The target is the bacterial ribonuclease VapC.

Target sequence: MGILEAITGTRVYLDTNIFIYAVEGYAEFQALLNELFEAFDNGSLKAITSELTLAEVLVKPLIENNTEVCLIYENAIQNSQLLKVVPINRKILIESARLRTMINLRLPDAIHGATAILNGCETFLTNDKRLEALSGINVLILSNLLSS

Starting minibinder sequence: DEQTPLNPAEERATKREARRLYEQRARQVRESGEMGDAEKELLIAALRLAMQINPRGFVQLMRALQ

A model of the two together, with the target as the first chain:
């Protein structure tokens, strides 16, 4: 099944792993991600993520003193025609806390989940299987879309 | 105002310029004698992501780094 057939609706939440896989060049995901980014580019899908994503992707290049990669991530993960980057506000934090009473999620995962839910995302794209417990949103695990 | 909306012709032109700058920078990275192959692949993939998801910001970034 292709990634576009698996997506529900038009608003797709991207967690941090999606950006890392695009950058770290995981060959097995390359075709799926290319298809996804083409859909964002032609406007058939809307990409949404959190400002938390920026904080998470910056850790490795900061440790490595890789200034150019840091600037590239800062540029890529900002509001643009193709990507909405949602600030972390009090409503998101409160919803994150509620999610954690119902699901065994770490706080960063709960913030991503709350952000997607409160911003009307119909699909949540990730490779973290713990997020499958989110209800009310179509959680797609990227590795489950690979053909064997 | 960094995010004034572009009309379709301006959007196409911006994407073309972003692609041109990406390919220029990616070639410089591939020809570098100062990086290992894994480091080159990481940087080229990061450049491509930024060019694809935020072409306008990518053009601004590449010109600022020149």
């Amino acid at each position: 099944m292709g990634i576009l057939e698996a997506i529900t609706g038009t608003r797709v939440y991207l967690d941090t792993n999606i950006f890392i896989y695009a950058v770290e060049g995981y060959a097995e995901f390359q075709a799926l991600l290319n298809e996804l980014f083409e859909a964002f580019d032609n406007g058939s899908l809307k990409a949404i993520t959190s400002e938390l994503t920026l904080a998470e992707v910056l850790v490795k290049p900061l440790i490595e003193n890789n200034t150019e990669v840091c600037l590239i991530y800062e540029n890529a993960i900002q509001n643009s025609q193709l990507l909405k980057v949602v600030p972390i506000n009090r409503k998101i934090l409160i919803e994150s806390a509620r999610l954690r009473t119902m699901i065994n999620l770490r706080l960063p995962d709960a913030i991503h989940g709350a952000t997607a839910i409160l911003n009307g995302c119909e699909t949540f794209l990730t490779n973290d299987k713990r997020l499958e417990a989110l209800s009310g949103i179509n959680v797609l695990i990227l590795s489950n879309l690979l053909s064997s | 105002d960094e995010q004034t909306p572009l009309n379709p012709a301006e959007e196409r032109a911006t994407k073309r310029e972003a692609r041109r700058l990406y390919e220029q920078r990616a070639r410089q990275v591939r020809e570098s004698g100062e990086m290992g192959d894994a480091e080159k692949e990481l940087l080229i993939a990061a450049l491509r992501l930024a060019m694809q998801i935020n072409p306008r910001g990518f053009v601004q970034l590449m010109r600022a780094l020149q």

Nothing was measured in a laboratory: every structure was computed, and each effect was called from the predicted interface.

The first step changed Glu11 to Lys, which basically pushed predicted binding upward. In the binder's first helix, Glu11 had made a hydrogen bond to Gln81 in a target loop. Lysine gave up that bond and only grazed the target's Gln81 and Asp41. Elsewhere, the binder's Leu42 gained packing against the target's Val69, and its Gln52 gained a hydrogen bond to Asn34. A positive charge may suit the neighbourhood of the acidic Asp41 better than a negative one, although no new salt bridge appeared. The mutation was kept, and this design became the current lead.

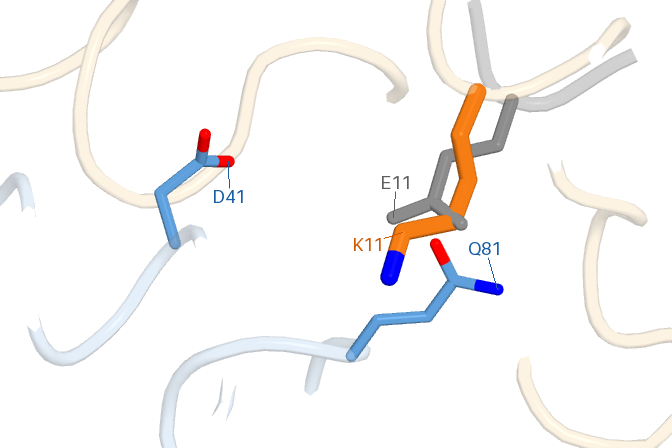
Binder Glu11 to Lys beside target Asp41 and Gln81, with the old side chain in gray, the new one in orange and the target's residues in blue. Here and below, any dashes link polar atoms that lie close in one sampled model; the text counts only contacts that most of the models share.

The binder with Ala46 changed to Met was predicted to underperform the current lead by a wide margin. Ala46, in the second helix, had packed against the target's Val23 and Ile72, and with methionine no reliable bound arrangement emerged. Both side chains are nonpolar, so size was the likely problem: where a helix lies close against its partner, a methyl group can fit while a longer chain holds the surfaces apart. Alanine stayed.

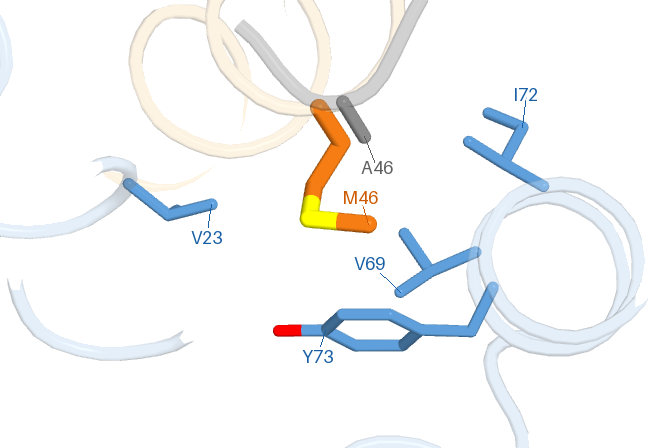
Binder Ala46 to Met, with target Val23, Val69, Ile72 and Tyr73.

The next step assessed the neighbouring mutation, Ala45 to Glu, and the computed verdict was a large loss. Ala45 had rested on the target's Val23, whereas the glutamate variant could not be placed on the target with any certainty. Glutamate probably brought both too much bulk and a negative charge to a snug, nonpolar contact next to the target's own Glu24. The mutation was dropped.

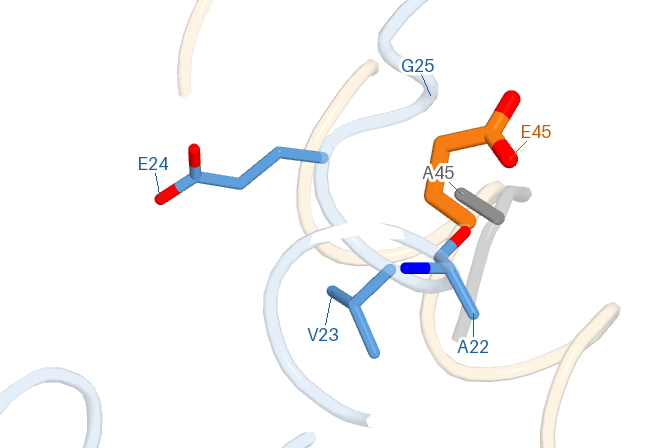
Binder Ala45 to Glu, with target Ala22, Val23, Glu24 and Gly25.

Changing Phe58 to Ser left the design a much weaker binder in the prediction. This residue, in the third helix, hydrogen-bonded to the target's Asn75 through its backbone, and serine preserved that bond. The only contact lost was the packing of the binder's Asn54 on the target's Ser80, which hardly explains so large an effect. The aromatic ring may have supported the binder's own fold, holding the interface residues in place. Phenylalanine was retained.

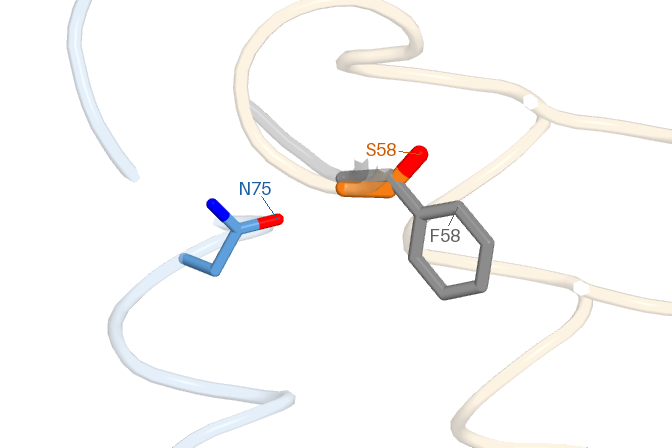
Binder Phe58 to Ser, with target Asn75.

Binding was then evaluated for Pro5 to Phe, which was predicted neither to help nor to hurt appreciably. Pro5, in the loop at the start of the binder, had only brushed the target's Gln81. Phenylalanine packed against that residue, and the binder's Leu6 added a backbone hydrogen bond to it. Such contacts, made by a probably mobile segment at the rim of the interface, seemed to be worth little. The current lead was unchanged.

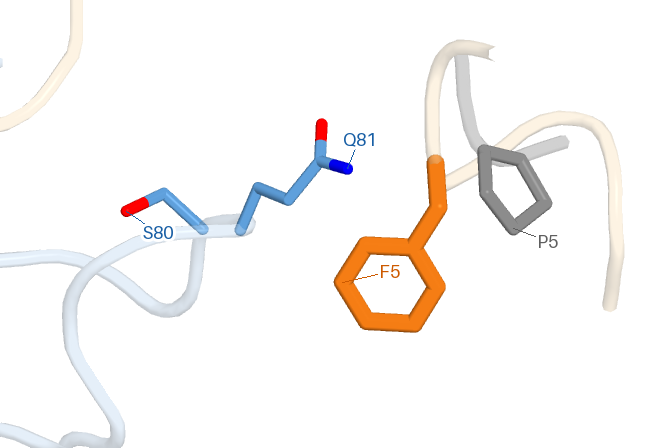
Binder Pro5 to Phe, with target Ser80 and Gln81.

Mutating Ile53 to Glu drove modelled binding sharply downward. At the end of the second helix, Ile53 had packed against the target's Phe37, Ala76 and Leu83, and the variant yielded no trustworthy complex. A carboxylate entering such a hydrophobic pocket must shed its water with little to bond to in return, which plausibly accounted for the loss. The mutation was discarded.

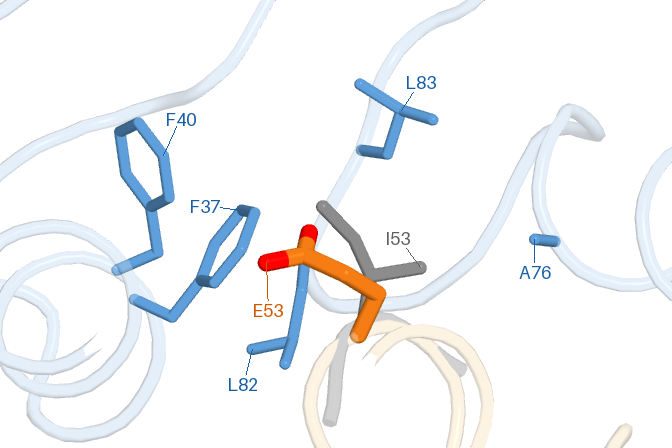
Binder Ile53 to Glu, with the variant laid onto the earlier design's pose among target Phe37, Phe40, Ala76, Leu82 and Leu83.

The binder carrying Ala45 to Gly was predicted to outbind the current lead. Where alanine had packed on the target's Val23, glycine made only glancing contact with Ala22 and Val23. The binder's Leu42 and Ala46 also lost their packing on Val23, while its Leu43 gained packing on the target's Val69. Glycine usually costs a helix some stability, but removing the methyl group may have let this one settle into a better position. Together with the glutamate result, this suggested that position 45 had very little room. The glycine design became the current lead.

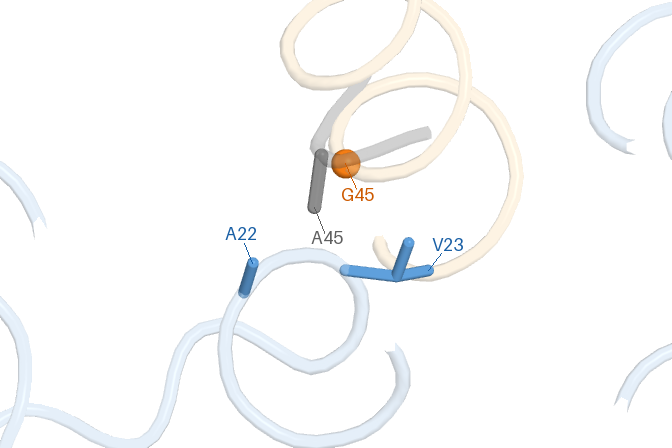
Binder Ala45 to Gly, with target Ala22 and Val23.

For Ile53 to Phe, the predicted verdict was a loss. The ring kept isoleucine's contacts with the target's Phe37 and Leu83 and reached further, to Leu14, Phe19, Phe40, Ala47 and Leu82, while the backbone hydrogen-bonded to Ser80. Packing on the target's Ala76, however, was gone. Touching more residues did not amount to a better fit, perhaps because the pocket had to adjust to a large, rigid ring. Isoleucine stayed.

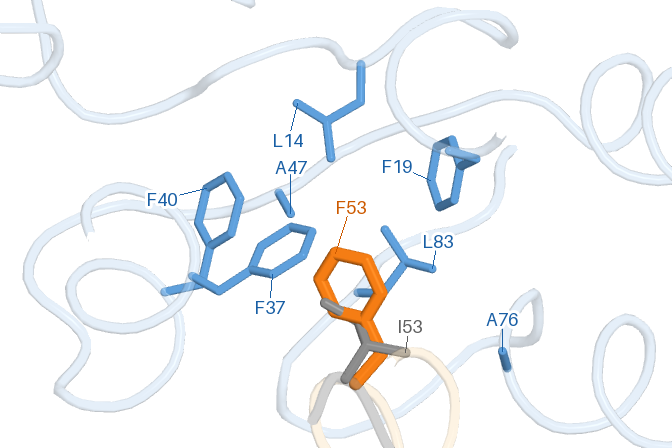
Binder Ile53 to Phe, with target Leu14, Phe19, Phe37, Phe40, Ala47, Ala76 and Leu83.

Another step at this position, Ile53 to Met, left the design a weaker binder by prediction. Methionine packed on the target's Phe37 and Leu83 and made a backbone hydrogen bond to Ser80, but it too missed Ala76. The binder's Leu43 also slipped off the target's Val69. Since both hydrophobic replacements cost less than glutamate had, the pocket appeared to need nonpolar character first, and then the compact, branched shape of isoleucine. The mutation was not kept.

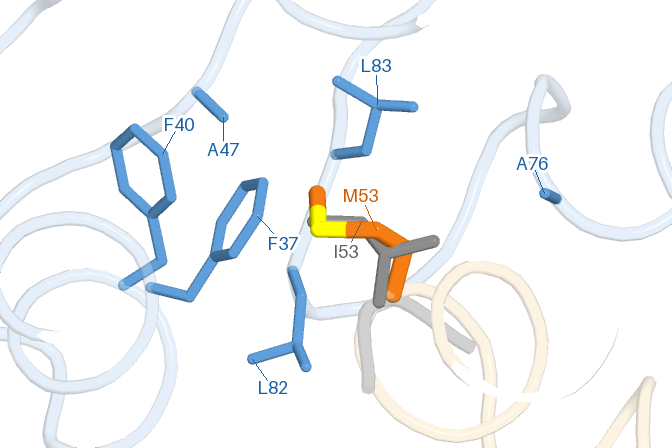
Binder Ile53 to Met, with target Phe37, Phe40, Ala47, Ala76, Leu82 and Leu83.

Evaluation of Leu49 to Gln showed that it hurt computed binding severely. One helical turn before Ile53, Leu49 had nestled among the target's Phe19, Val23, Phe37 and Ala76. With glutamine, no dependable binding mode was found. The two side chains are broadly similar in size, so polarity was the likelier cause, as an amide buried among these residues would lack hydrogen-bond partners. Leucine remained.

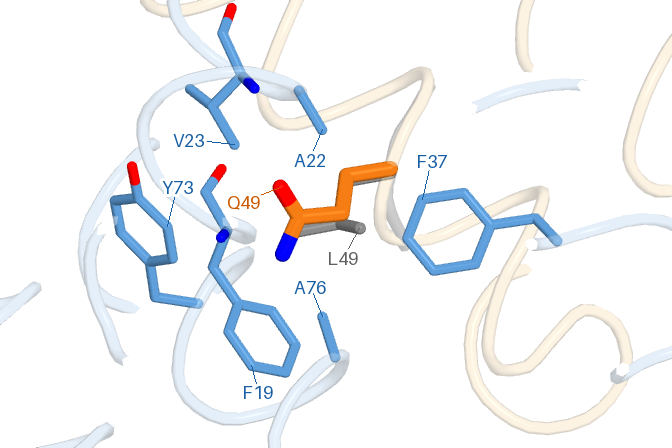
Binder Leu49 to Gln, with target Phe19, Ala22, Val23, Phe37, Tyr73 and Ala76.

Changing the binder's Glu41 to Leu moved predicted binding essentially nowhere. This second-helix residue only skimmed the target's Val23, both as glutamate and as leucine. A hydrophobic side chain pays off when it is buried, and this one apparently lay too far from the target for that. The current lead kept its glutamate.

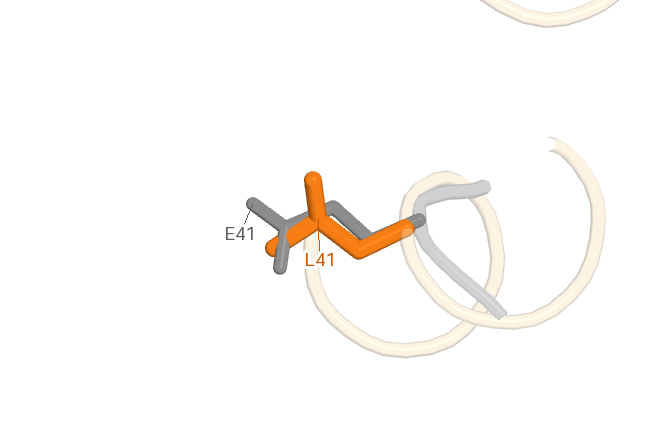
Binder Glu41 to Leu, with no target residue close enough to be drawn.

The binder with Gln52 changed to Arg roughly matched the current lead in the prediction. Gln52, late in the second helix, had packed on the target's Phe37. Arginine did the same and also hydrogen-bonded to the target's Asn34, while the binder's Ile53 gained a backbone hydrogen bond to Ser80. Hydrogen bonds near solvent largely replace bonds to water, which may be why these brought no clear benefit. The mutation was set aside.

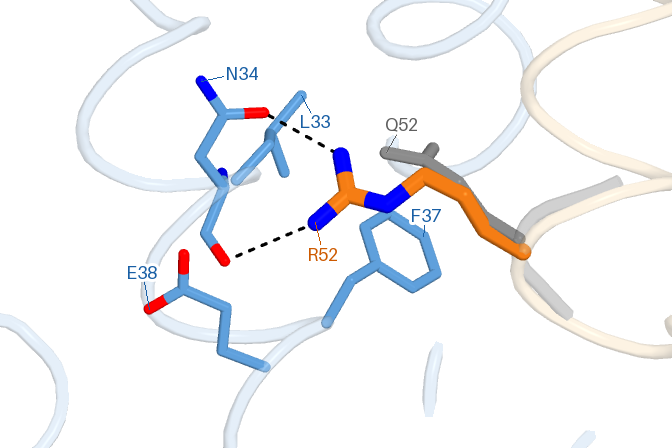
Binder Gln52 to Arg, with target Leu33, Asn34, Phe37 and Glu38.

Thr4 to Val was assessed next, and the computed verdict was neutral. Neither residue, in the binder's opening loop, made lasting contact with the target, so exchanging a hydroxyl for a methyl group had no evident bearing on the interface. Threonine stayed.

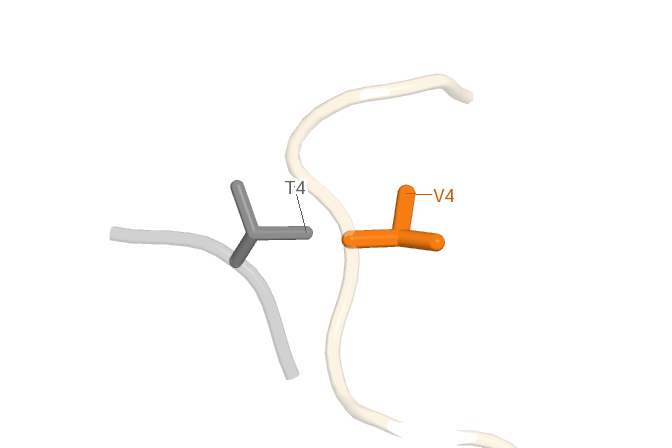
Binder Thr4 to Val, with no target residue near enough to be shown.

Mutating Leu42 to Tyr left the design a stronger predicted binder. In the current lead, this leucine, early in the second helix, had made only marginal contact with the target's Val23, Glu24, Lys60 and Glu64. Tyrosine packed against Val23, Glu24, Lys60 and Val69. The binder's Ala46 also gained packing on Val69, and its Arg48 formed a hydrogen bond to the target's Gln30. Tyrosine probably suited this mixed surface because its ring could cover the valines and the aliphatic parts of the charged side chains, while its hydroxyl tolerated polar surroundings. This design became the current lead.

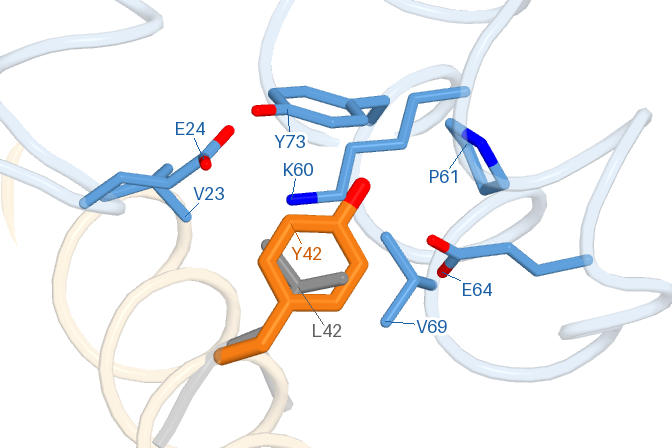
Binder Leu42 to Tyr, with target Val23, Glu24, Lys60, Pro61, Glu64, Val69 and Tyr73.

Binding was evaluated for Gln52 to Leu, which made little difference to the prediction. In the current lead, Gln52 both hydrogen-bonded to the target's Asn34 and packed on Phe37. Leucine kept only the packing, and the binder's Leu43 lost its contact with the target's Val69. As with arginine, the bond to Asn34 seemed to count for little, and all three side chains could lie against Phe37. Glutamine was retained.

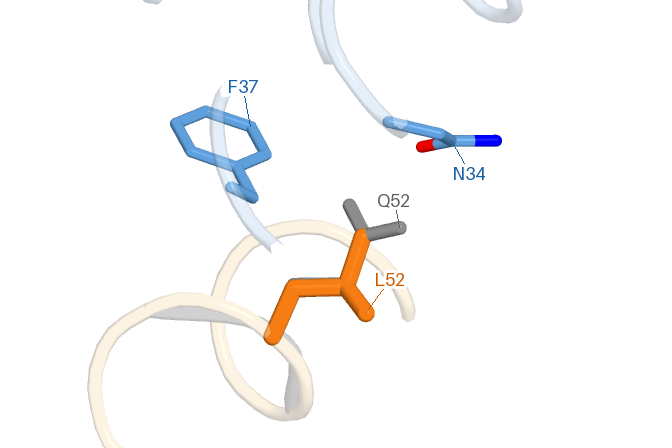
Binder Gln52 to Leu, with target Asn34 and Phe37.

Changing Leu65 to Ile basically left modelled binding where it was. Near the end of the third helix, leucine had lightly touched the target's Leu71, and isoleucine packed on Glu68 instead. This looked like a trade of one peripheral contact for another, and the mutation was not carried forward.

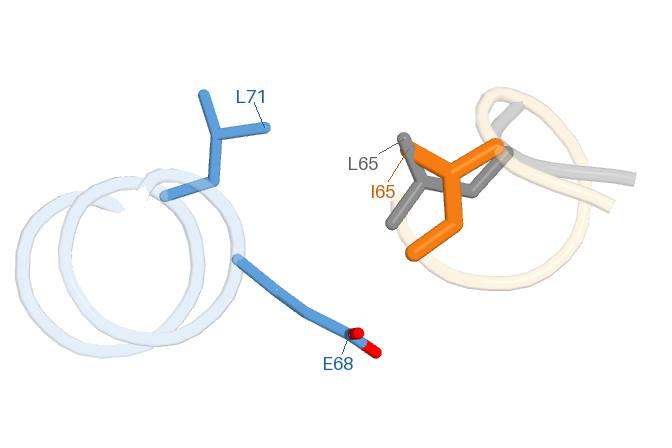
Binder Leu65 to Ile, with target Glu68 and Leu71.

The best design overall combined Glu11 to Lys, Ala45 to Gly and Leu42 to Tyr. It was predicted to bind far better than the starting minibinder, with a confidently modelled interface.

Final sequence: DEQTPLNPAEKRATKREARRLYEQRARQVRESGEMGDAEKEYLIGALRLAMQINPRGFVQLMRALQ

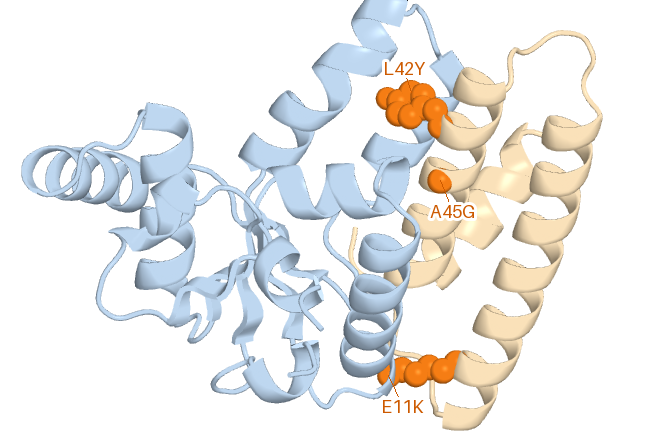
The whole final complex, with the target in pale blue, the binder in pale orange and the side chains that differ from the start as orange spheres.

Taken together, the predictions favored a binder whose second helix fitted closely against the target's hydrophobic surface. Leu49 and Ile53 carried that interface, the first against the target's Phe19, Val23, Phe37, Tyr73 and Ala76, and the second against Phe37, Ala76 and Leu83. Both needed nonpolar side chains, and at 53 isoleucine was preferred to phenylalanine or methionine. Near the target's Val23, the predictions favored very small residues, glycine at binder position 45 and alanine at 46, followed outward by a broad tyrosine at 42, where there was room for it. They also preferred lysine to glutamate at binder position 11, near the target's Asp41, and phenylalanine to serine at 58.

Other contacts supported the final model but were never tested by mutation. The binder's Lys15 and Arg25 formed salt bridges with the target's Asp41 and Glu68, its Leu47 and Leu61 packed on Ile72, and its Asn54 and Gly57 hydrogen-bonded with Asn75. Binder positions 4, 5, 41, 52 and 65 tolerated the replacements tried but gained nothing clear from them. What the predictions most disfavored was polarity or charge at 49 and 53, longer side chains at 45 and 46, and the loss of the ring at 58.